An antibody Fv against an Alkalicoccus urumqiensis heme-binding protein

The surface covered by the antibody consisted mostly of loops, with exposed aromatic and aliphatic side chains flanked by acidic ones. It belonged to the Shr-like Hb-interacting domain-containing heme-binding protein of Alkalicoccus urumqiensis, and the sequence used may be a single domain. All structures and binding outcomes here were computed, and none was measured in the laboratory.

Target: MVNDDPVDDTQDETILLFPEDEAWRTNVNQVRSGATVVPESGWDTGTPGEITLSYVFPEGTTIVYTIVSTGYPDKEVTVTY

Starting Fv: VH: EVQLVESGGGLVQPGGSLRLSCAASGFTVRDADIHWVRQAPGKGLEWVAYIIVYFDILYYADSVKGRFTISADTSKNTAYLQMNSLRAEDTAVYYCARNVHPFFSDSPNKYFIDYWGQGTLVTVSS VL: DIQMTQSPSSLSASVGDRVTITCRASQSVYKLLAWYQQKPGKAPKLLIYSATSLQSGVPSRFSGSRSGTDFTLTISSLQPEDFATYYCQQAYSYLRTFGQGTKVEIK

Co-folded model of the target and the binder:
């Protein structure tokens, strides 16, 4: 799930949307883009129902994100920019 | 200080191959996106390819897709453009260029090429 | 595929003139547009990023503006060192297309 049409006409965040589950969200410890680990500075779990990435890949890119939460099965999200 | 130095250009016949190198100093290529941009004699700039090095994600212009391969070797701090099945219309000065990847910079210009090499000439001629 | 249409293709101007170059995107690129200056035999140099922001070390006589998909580079008072070719480039799509260039020549 992606929000790439920001109100201020800036495209610098990817917002992944999930049904809110505070325990799952607050235990997220890794995000991957493909096999590559996204640095912790590049994602944020502070907003209920969301995982925010501080980067937008170029339009025309398809990314499979993997979200790792301690004690939960991995979740995959496919984003087409 | 940031520097990019291209090498590997020269004269080649149609159908031939060349490998261009882009040696970087003053930054690590792992933290950058590396572009190849070409300019045919007397013509404008044409974007060719780029690599998001950290994620190993590669993009190509349609005119070179399937013939050119971009890569990076972070241990040598160098990017490459392997050019196969060369055609006369590939004749150009080839620049390498970079932007700092957003995960590694808070600079407001992080999506935009801010440093260029001086270019290397590739001539494809019978 | 996003096409960047630059106009004019060339212009002649005198030192001190106000120069305006335009670039139109075939679809929205938001503010993800840069302007580059290129002098003969040299690599391009970044002037403006994010449509309107001046790159460090670039003189304040250069400015950029945006209206929708129309982008403008303005040189408020042309100097001898400003005779060059100018390119716009969109950074929204992975197909990082350039405009065809505008050559600014001395009158």

Antibody residues carry H: or L: for the heavy or light chain and are numbered sequentially along each chain; target residues have no prefix. In the starting model, CDR-H2 lay across Thr36 to Pro39 and Phe57, CDR-H3 gathered around Tyr55, and CDR-L3 ran alongside Pro58 to Gly60. Each variant was built on and compared with the template, meaning the best design up to that point.

1. H:F55L was predicted to be harmful. In CDR-H2, H:Phe55 had rested against Ser33, Thr36, Val38 and Phe57, whereas the leucine variant could not be placed reliably on the target. Leucine is also hydrophobic, but it is smaller and lacks a flat ring, so it probably could not span this patch. The starting design remained the template.

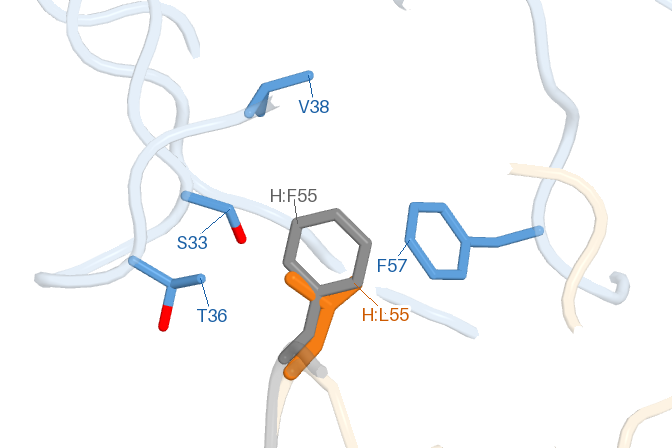
H:F55L beside Ser33, Thr36, Val38 and Phe57, with the old side chain gray, the new one orange and target residues blue. These views use one predicted model apiece and draw its polar contacts as dashes; a bond that most other predictions lack is treated as absent in the text.

2. H:H101F raised predicted affinity. At this CDR-H3 position both histidine and phenylalanine lay against Tyr55, suggesting that a less polar side chain suited the same aromatic partner better. Further along the loop, H:Lys110 gained a salt bridge to Asp12 and H:Tyr111 came into contact with that aspartate, which may also have contributed. This variant became the template.

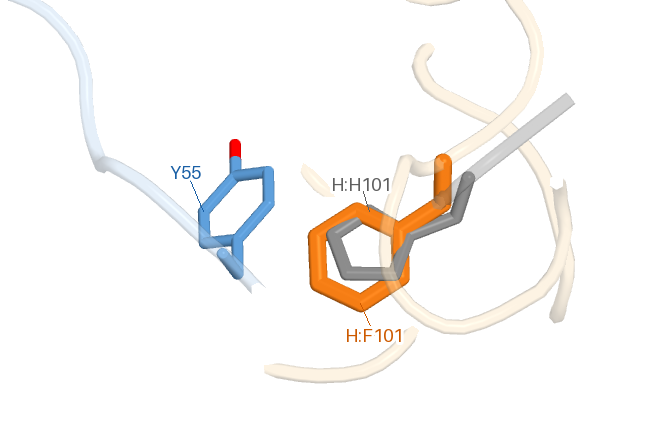
H:H101F next to target Tyr55.

3. H:F55L/L:K31M ranked far worse. The substitutions removed the ring that met Ser33, Thr36, Val38 and Phe57, along with a CDR-L1 lysine that touched Val7, and no dependable complex emerged. Leucine had already been unfavorable alone, making it the likelier cause, and the effect of methionine could not be separated. Neither was kept.

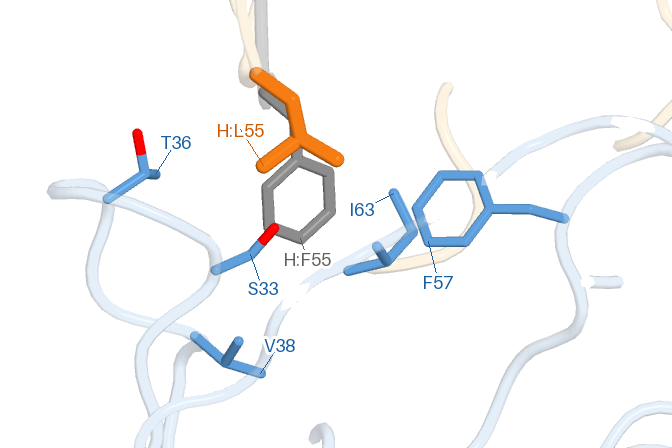
H:F55L with Ser33, Thr36, Val38, Phe57 and Ile63.

4. With L:L32M/L:Y92V, computed binding went up. L:Leu32 in CDR-L1 had touched Val7, but methionine found no consistent partner. In CDR-L3, valine preserved the tyrosine's contact with Glu59, including a hydrogen bond between backbones that needs no particular side chain. Elsewhere, H:Phe101 reached Phe57 and H:Tyr111 settled against Val56, while H:Tyr59 eased away from Thr61, H:Phe104 left Pro39 and the H:Lys110 salt bridge disappeared. These mixed changes did not clearly explain the gain. Both substitutions entered the template.

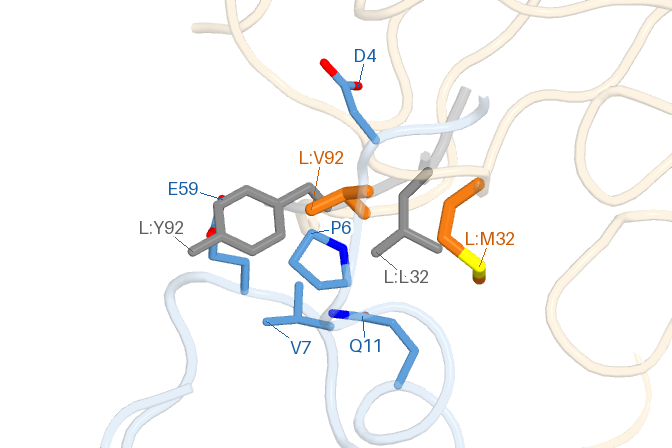
L:L32M/L:Y92V with Asp4, Pro6, Val7, Gln11 and Glu59.

5. H:Y111R was predicted to bind worse. The CDR-H3 tyrosine had leaned on Val56 and hydrogen-bonded to its backbone. Arginine did both and added a bond to the Gln11 backbone, while H:Phe103 picked up Ser54 and L:Lys31 picked up Asp9. However, H:Phe101 lost Phe57. The tyrosine ring may have supported the loop's hydrophobic packing better than a flexible, charged side chain could, and it was retained.

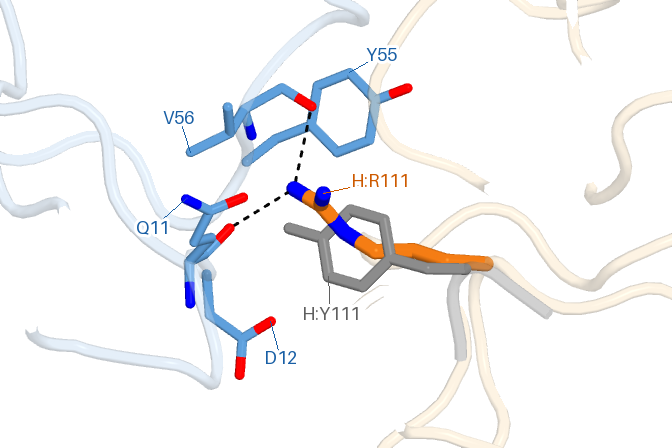
H:Y111R among Gln11, Asp12, Tyr55 and Val56.

6. For H:F55I/L:Q27F/L:Y30S, predicted affinity was much lower. In the template, H:Phe55 touched Tyr55 as well as its original partners, while in CDR-L1, L:Gln27 grazed Glu59 and L:Tyr30 rested on Gln11. The variant's position on the target was uncertain. Branched isoleucine may have shared leucine's shortcoming, though losing the light-chain tyrosine could also have mattered. The template stood.

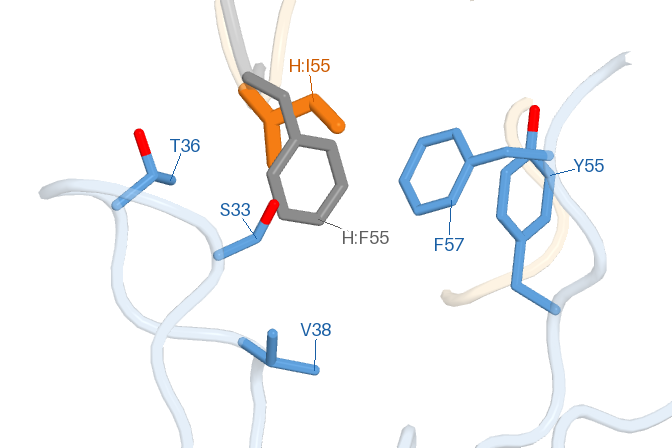
H:F55I facing Ser33, Thr36, Val38, Tyr55 and Phe57.

7. H:F55I/L:V92L/L:R96N also ranked far worse. No trustworthy arrangement of the complex was found. In CDR-L3, L:Arg96 had made no lasting target contact, and leucine could in principle have preserved the backbone bond from L:Val92 to Glu59. That pointed toward the missing H:Phe55 ring, although isoleucine was never tested alone. All three substitutions were dropped.

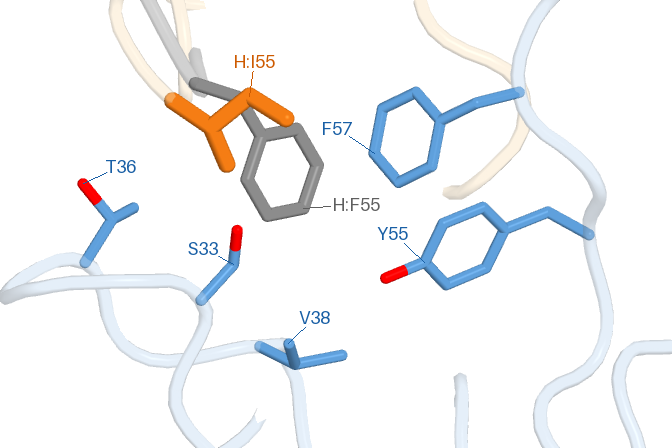
H:F55I shown against Ser33, Thr36, Val38, Tyr55 and Phe57.

8. H:V29I/H:K110Y/L:K31R was predicted to be helpful. L:Lys31 had only brushed Asp5 and Asp8, whereas arginine lay against Asp8 and formed a salt bridge, a pairing suited to its long reach and broad charged group. H:Lys110, by then without a regular partner, gave way to a tyrosine that hydrogen-bonded to Asp12. Neither residue at H:29 in CDR-H1 engaged the target consistently. Better pairing with the acidic N-terminal stretch was a plausible explanation, but credit could not be divided. All three were carried forward.

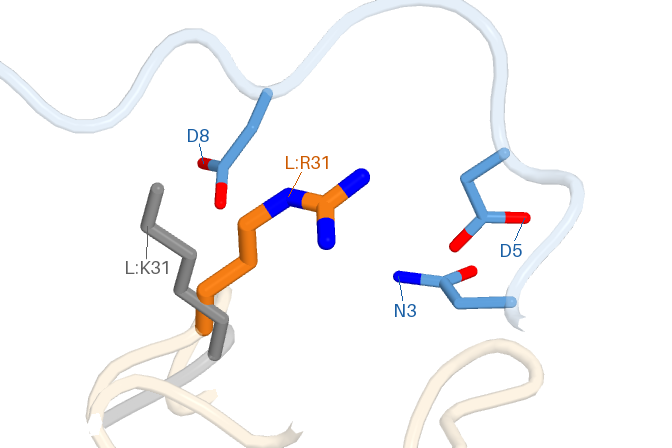
L:K31R near Asn3, Asp5 and Asp8.

9. H:F101I/L:V92Y was predicted to bind better. Isoleucine kept the contact with Tyr55 but gave up Phe57, and the restored L:Tyr92 held Glu59 as valine had. Around them, H:Phe103 gained Val38, H:Phe104 regained Pro39 and H:Tyr111 met Tyr55. A smaller hydrophobic residue at H:101 may have let the neighboring rings settle closer, although the light-chain reversion could equally have contributed. The pair formed the new template.

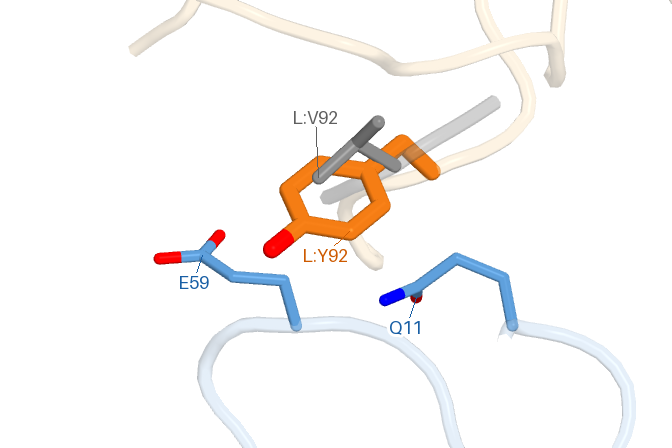
L:V92Y beside Gln11 and Glu59.

10. Computed binding fell sharply with H:F55V/H:P102S. Both original residues had touched Tyr55, H:Pro102 doing so from CDR-H3, and without them the model gave no credible binding position. Valine was probably too short to cover the phenylalanine's patch, and serine would have removed a nonpolar contact while loosening the loop. The template was unchanged.

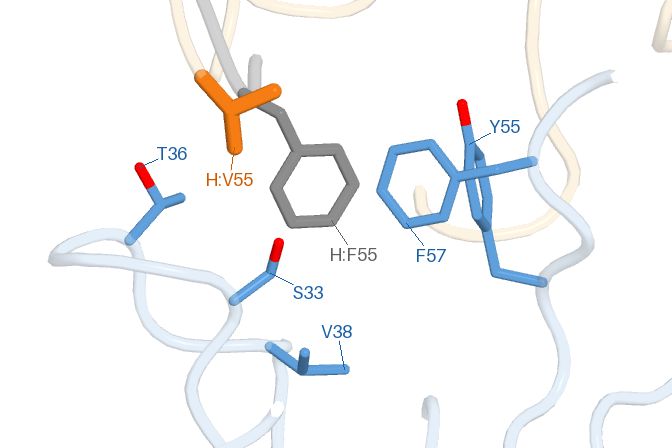
H:F55V laid onto the template's pose, with Ser33, Thr36, Val38, Tyr55 and Phe57.

11. H:F55L, alone on the current template, was predicted to be very harmful. The phenylalanine had bridged Ser33, Thr36 and Val38 on one side and Tyr55 and Phe57 on the other; with leucine, the docking again became unreliable. The gains made in other loops had evidently not relieved the dependence on this ring, which stayed.

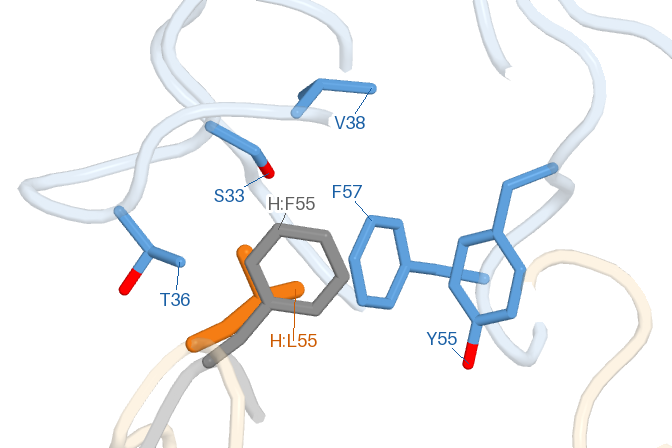
H:F55L in the patch formed by Ser33, Thr36, Val38, Tyr55 and Phe57.

12. H:Y59Q/H:Y110F ranked worse. H:Tyr59 in CDR-H2 had lain against Pro58 and hydrogen-bonded to Thr61, but glutamine only skimmed Thr61, and L:Tyr94 also lost Pro58. H:Tyr110 had just a marginal contact with Asp12 in this template, and phenylalanine had no stable one. The larger structural loss was therefore around H:59, where tyrosine offered both a ring for the proline and a hydroxyl for the threonine. Both tyrosines were kept.

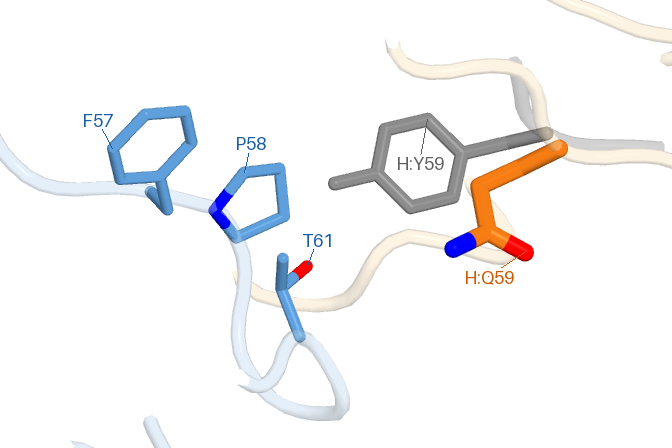
H:Y59Q with Phe57, Pro58 and Thr61.

13. Predicted affinity was far lower for H:Y54D/H:F103N/L:Y30R. H:Tyr54 had covered Thr36 and Pro39 and bonded to the Val37 backbone, H:Phe103 had contacted Val38, Pro39, Gly42 and Tyr55, and L:Tyr30 had met Gln11. The variant yielded no convincing complex. Small polar residues probably made poor substitutes for the heavy-chain rings on this largely nonpolar surface, but no single substitution could be blamed, and none was adopted.

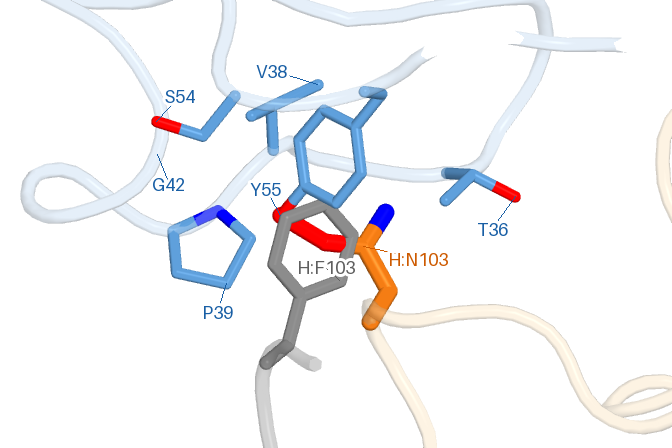
H:F103N among Thr36, Val38, Pro39, Gly42, Ser54 and Tyr55.

14. With H:F55W/L:Y30R, computed binding went down. Unlike the aliphatic replacements, tryptophan preserved the phenylalanine's contacts. Arginine traded the tyrosine's contact with Gln11 for contact with Val7 and a hydrogen bond to its backbone. Meanwhile, L:Ser93 and L:Tyr94 lost their hydrogen bonds to Glu59. Either the bulkier ring or the new light-chain contact might have shifted CDR-L3, and the template was retained.

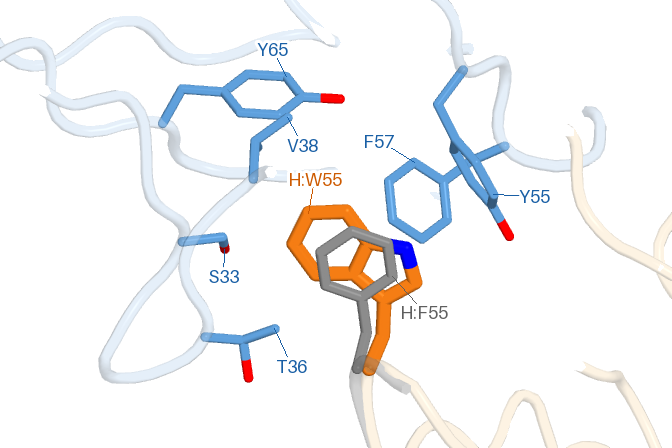
H:F55W with Ser33, Thr36, Val38, Tyr55, Phe57 and Tyr65.

15. H:Y50F/H:F55W/H:Y59H, all in CDR-H2, was predicted to bind much worse. Tryptophan again reached the usual patch, H:50 only grazed Pro58 before and after, and H:Ile52 gained a contact with that proline. Histidine at H:59, like glutamine earlier, lost Pro58 and the hydrogen bond to Thr61. This suggested that the tyrosine's reach mattered, though the contacts did not fully account for so large a drop. The variant was set aside.

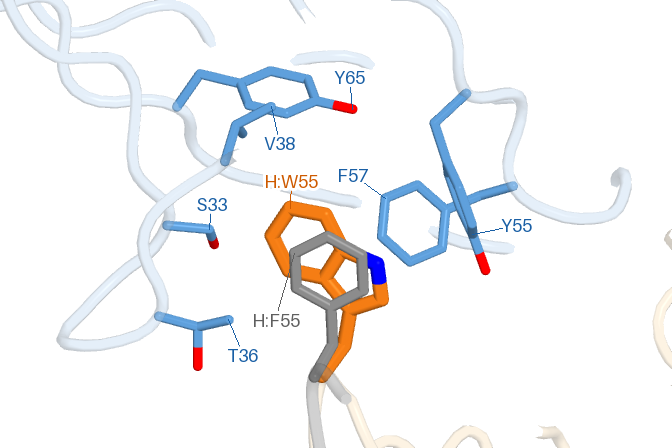
H:F55W against Ser33, Thr36, Val38, Tyr55, Phe57 and Tyr65.

16. H:F55P/L:Y30F/L:Y94K ranked far worse. The variant could not be positioned with any certainty. Proline removed the central ring and may have distorted CDR-H2, while L:Y30F took only a hydroxyl from the residue next to Gln11. L:Tyr94 had rested on Pro58 and Gly60 and shared a backbone hydrogen bond with Glu59, so flexible lysine may have weakened that part of the interface too. None was carried forward.

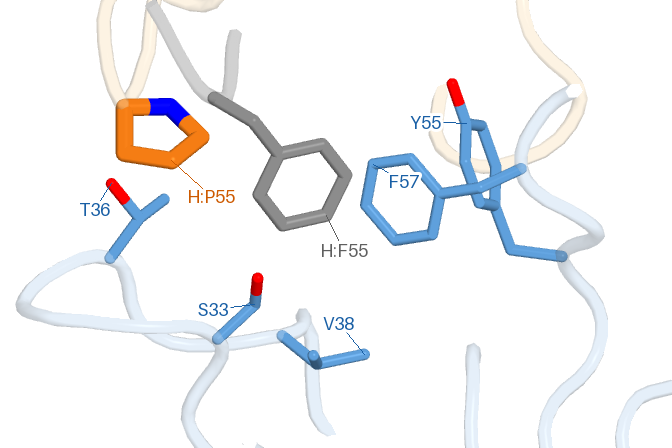
H:F55P laid onto the template's pose, beside Ser33, Thr36, Val38, Tyr55 and Phe57.

The best design overall was variant 9, which carried H:V29I/H:H101I/H:K110Y/L:K31R/L:L32M relative to the start. It was predicted to bind far better than the starting Fv, and its interface was modelled with confidence.

Final Fv: VH: EVQLVESGGGLVQPGGSLRLSCAASGFTIRDADIHWVRQAPGKGLEWVAYIIVYFDILYYADSVKGRFTISADTSKNTAYLQMNSLRAEDTAVYYCARNVIPFFSDSPNYYFIDYWGQGTLVTVSS VL: DIQMTQSPSSLSASVGDRVTITCRASQSVYRMLAWYQQKPGKAPKLLIYSATSLQSGVPSRFSGSRSGTDFTLTISSLQPEDFATYYCQQAYSYLRTFGQGTKVEIK

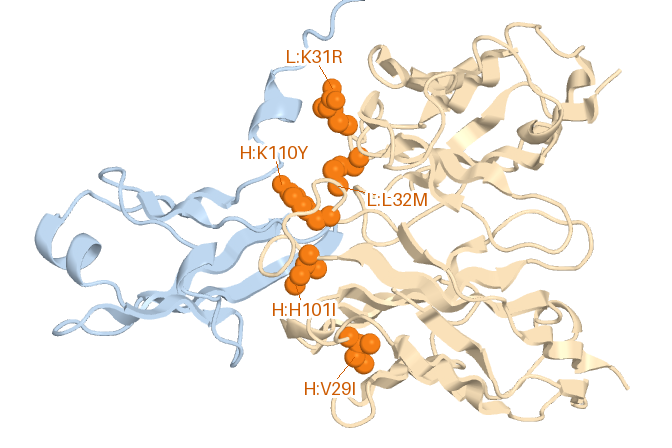
The whole final complex, with the target pale blue, the Fv pale orange and side chains that differ from the start as orange spheres.

The predictions favored, above all, phenylalanine at H:55, spanning Ser33, Thr36, Val38, Tyr55 and Phe57, with H:Ile52 and H:Ile57 also against Phe57. Every variant with an aliphatic residue or proline there lost its defined placement. Tryptophan kept the contacts but appeared only in combinations that ranked worse. Around this center, the models favored rings at H:Tyr54, H:Phe103 and H:Phe104 over the Thr36 to Gly42 stretch, and tyrosine at H:59 for Pro58 and Thr61. Target Tyr55 was best served by a hydrophobic residue at H:101, aromatic or not, alongside H:Pro102 and H:Tyr111.

On the light chain, the favored designs held Glu59 through the backbones of L:92 and L:Tyr94 and a hydrogen bond from L:Ser93, with either tyrosine or valine accepted at L:92. Arginine at L:31 and tyrosine at H:110 suited the acidic edge, though neither was tested alone and their polar bonds did not persist in the final model. The predictions argued against shrinking the heavy-chain aromatics or exchanging them for polar or charged residues, even where the exchange offered an extra hydrogen bond.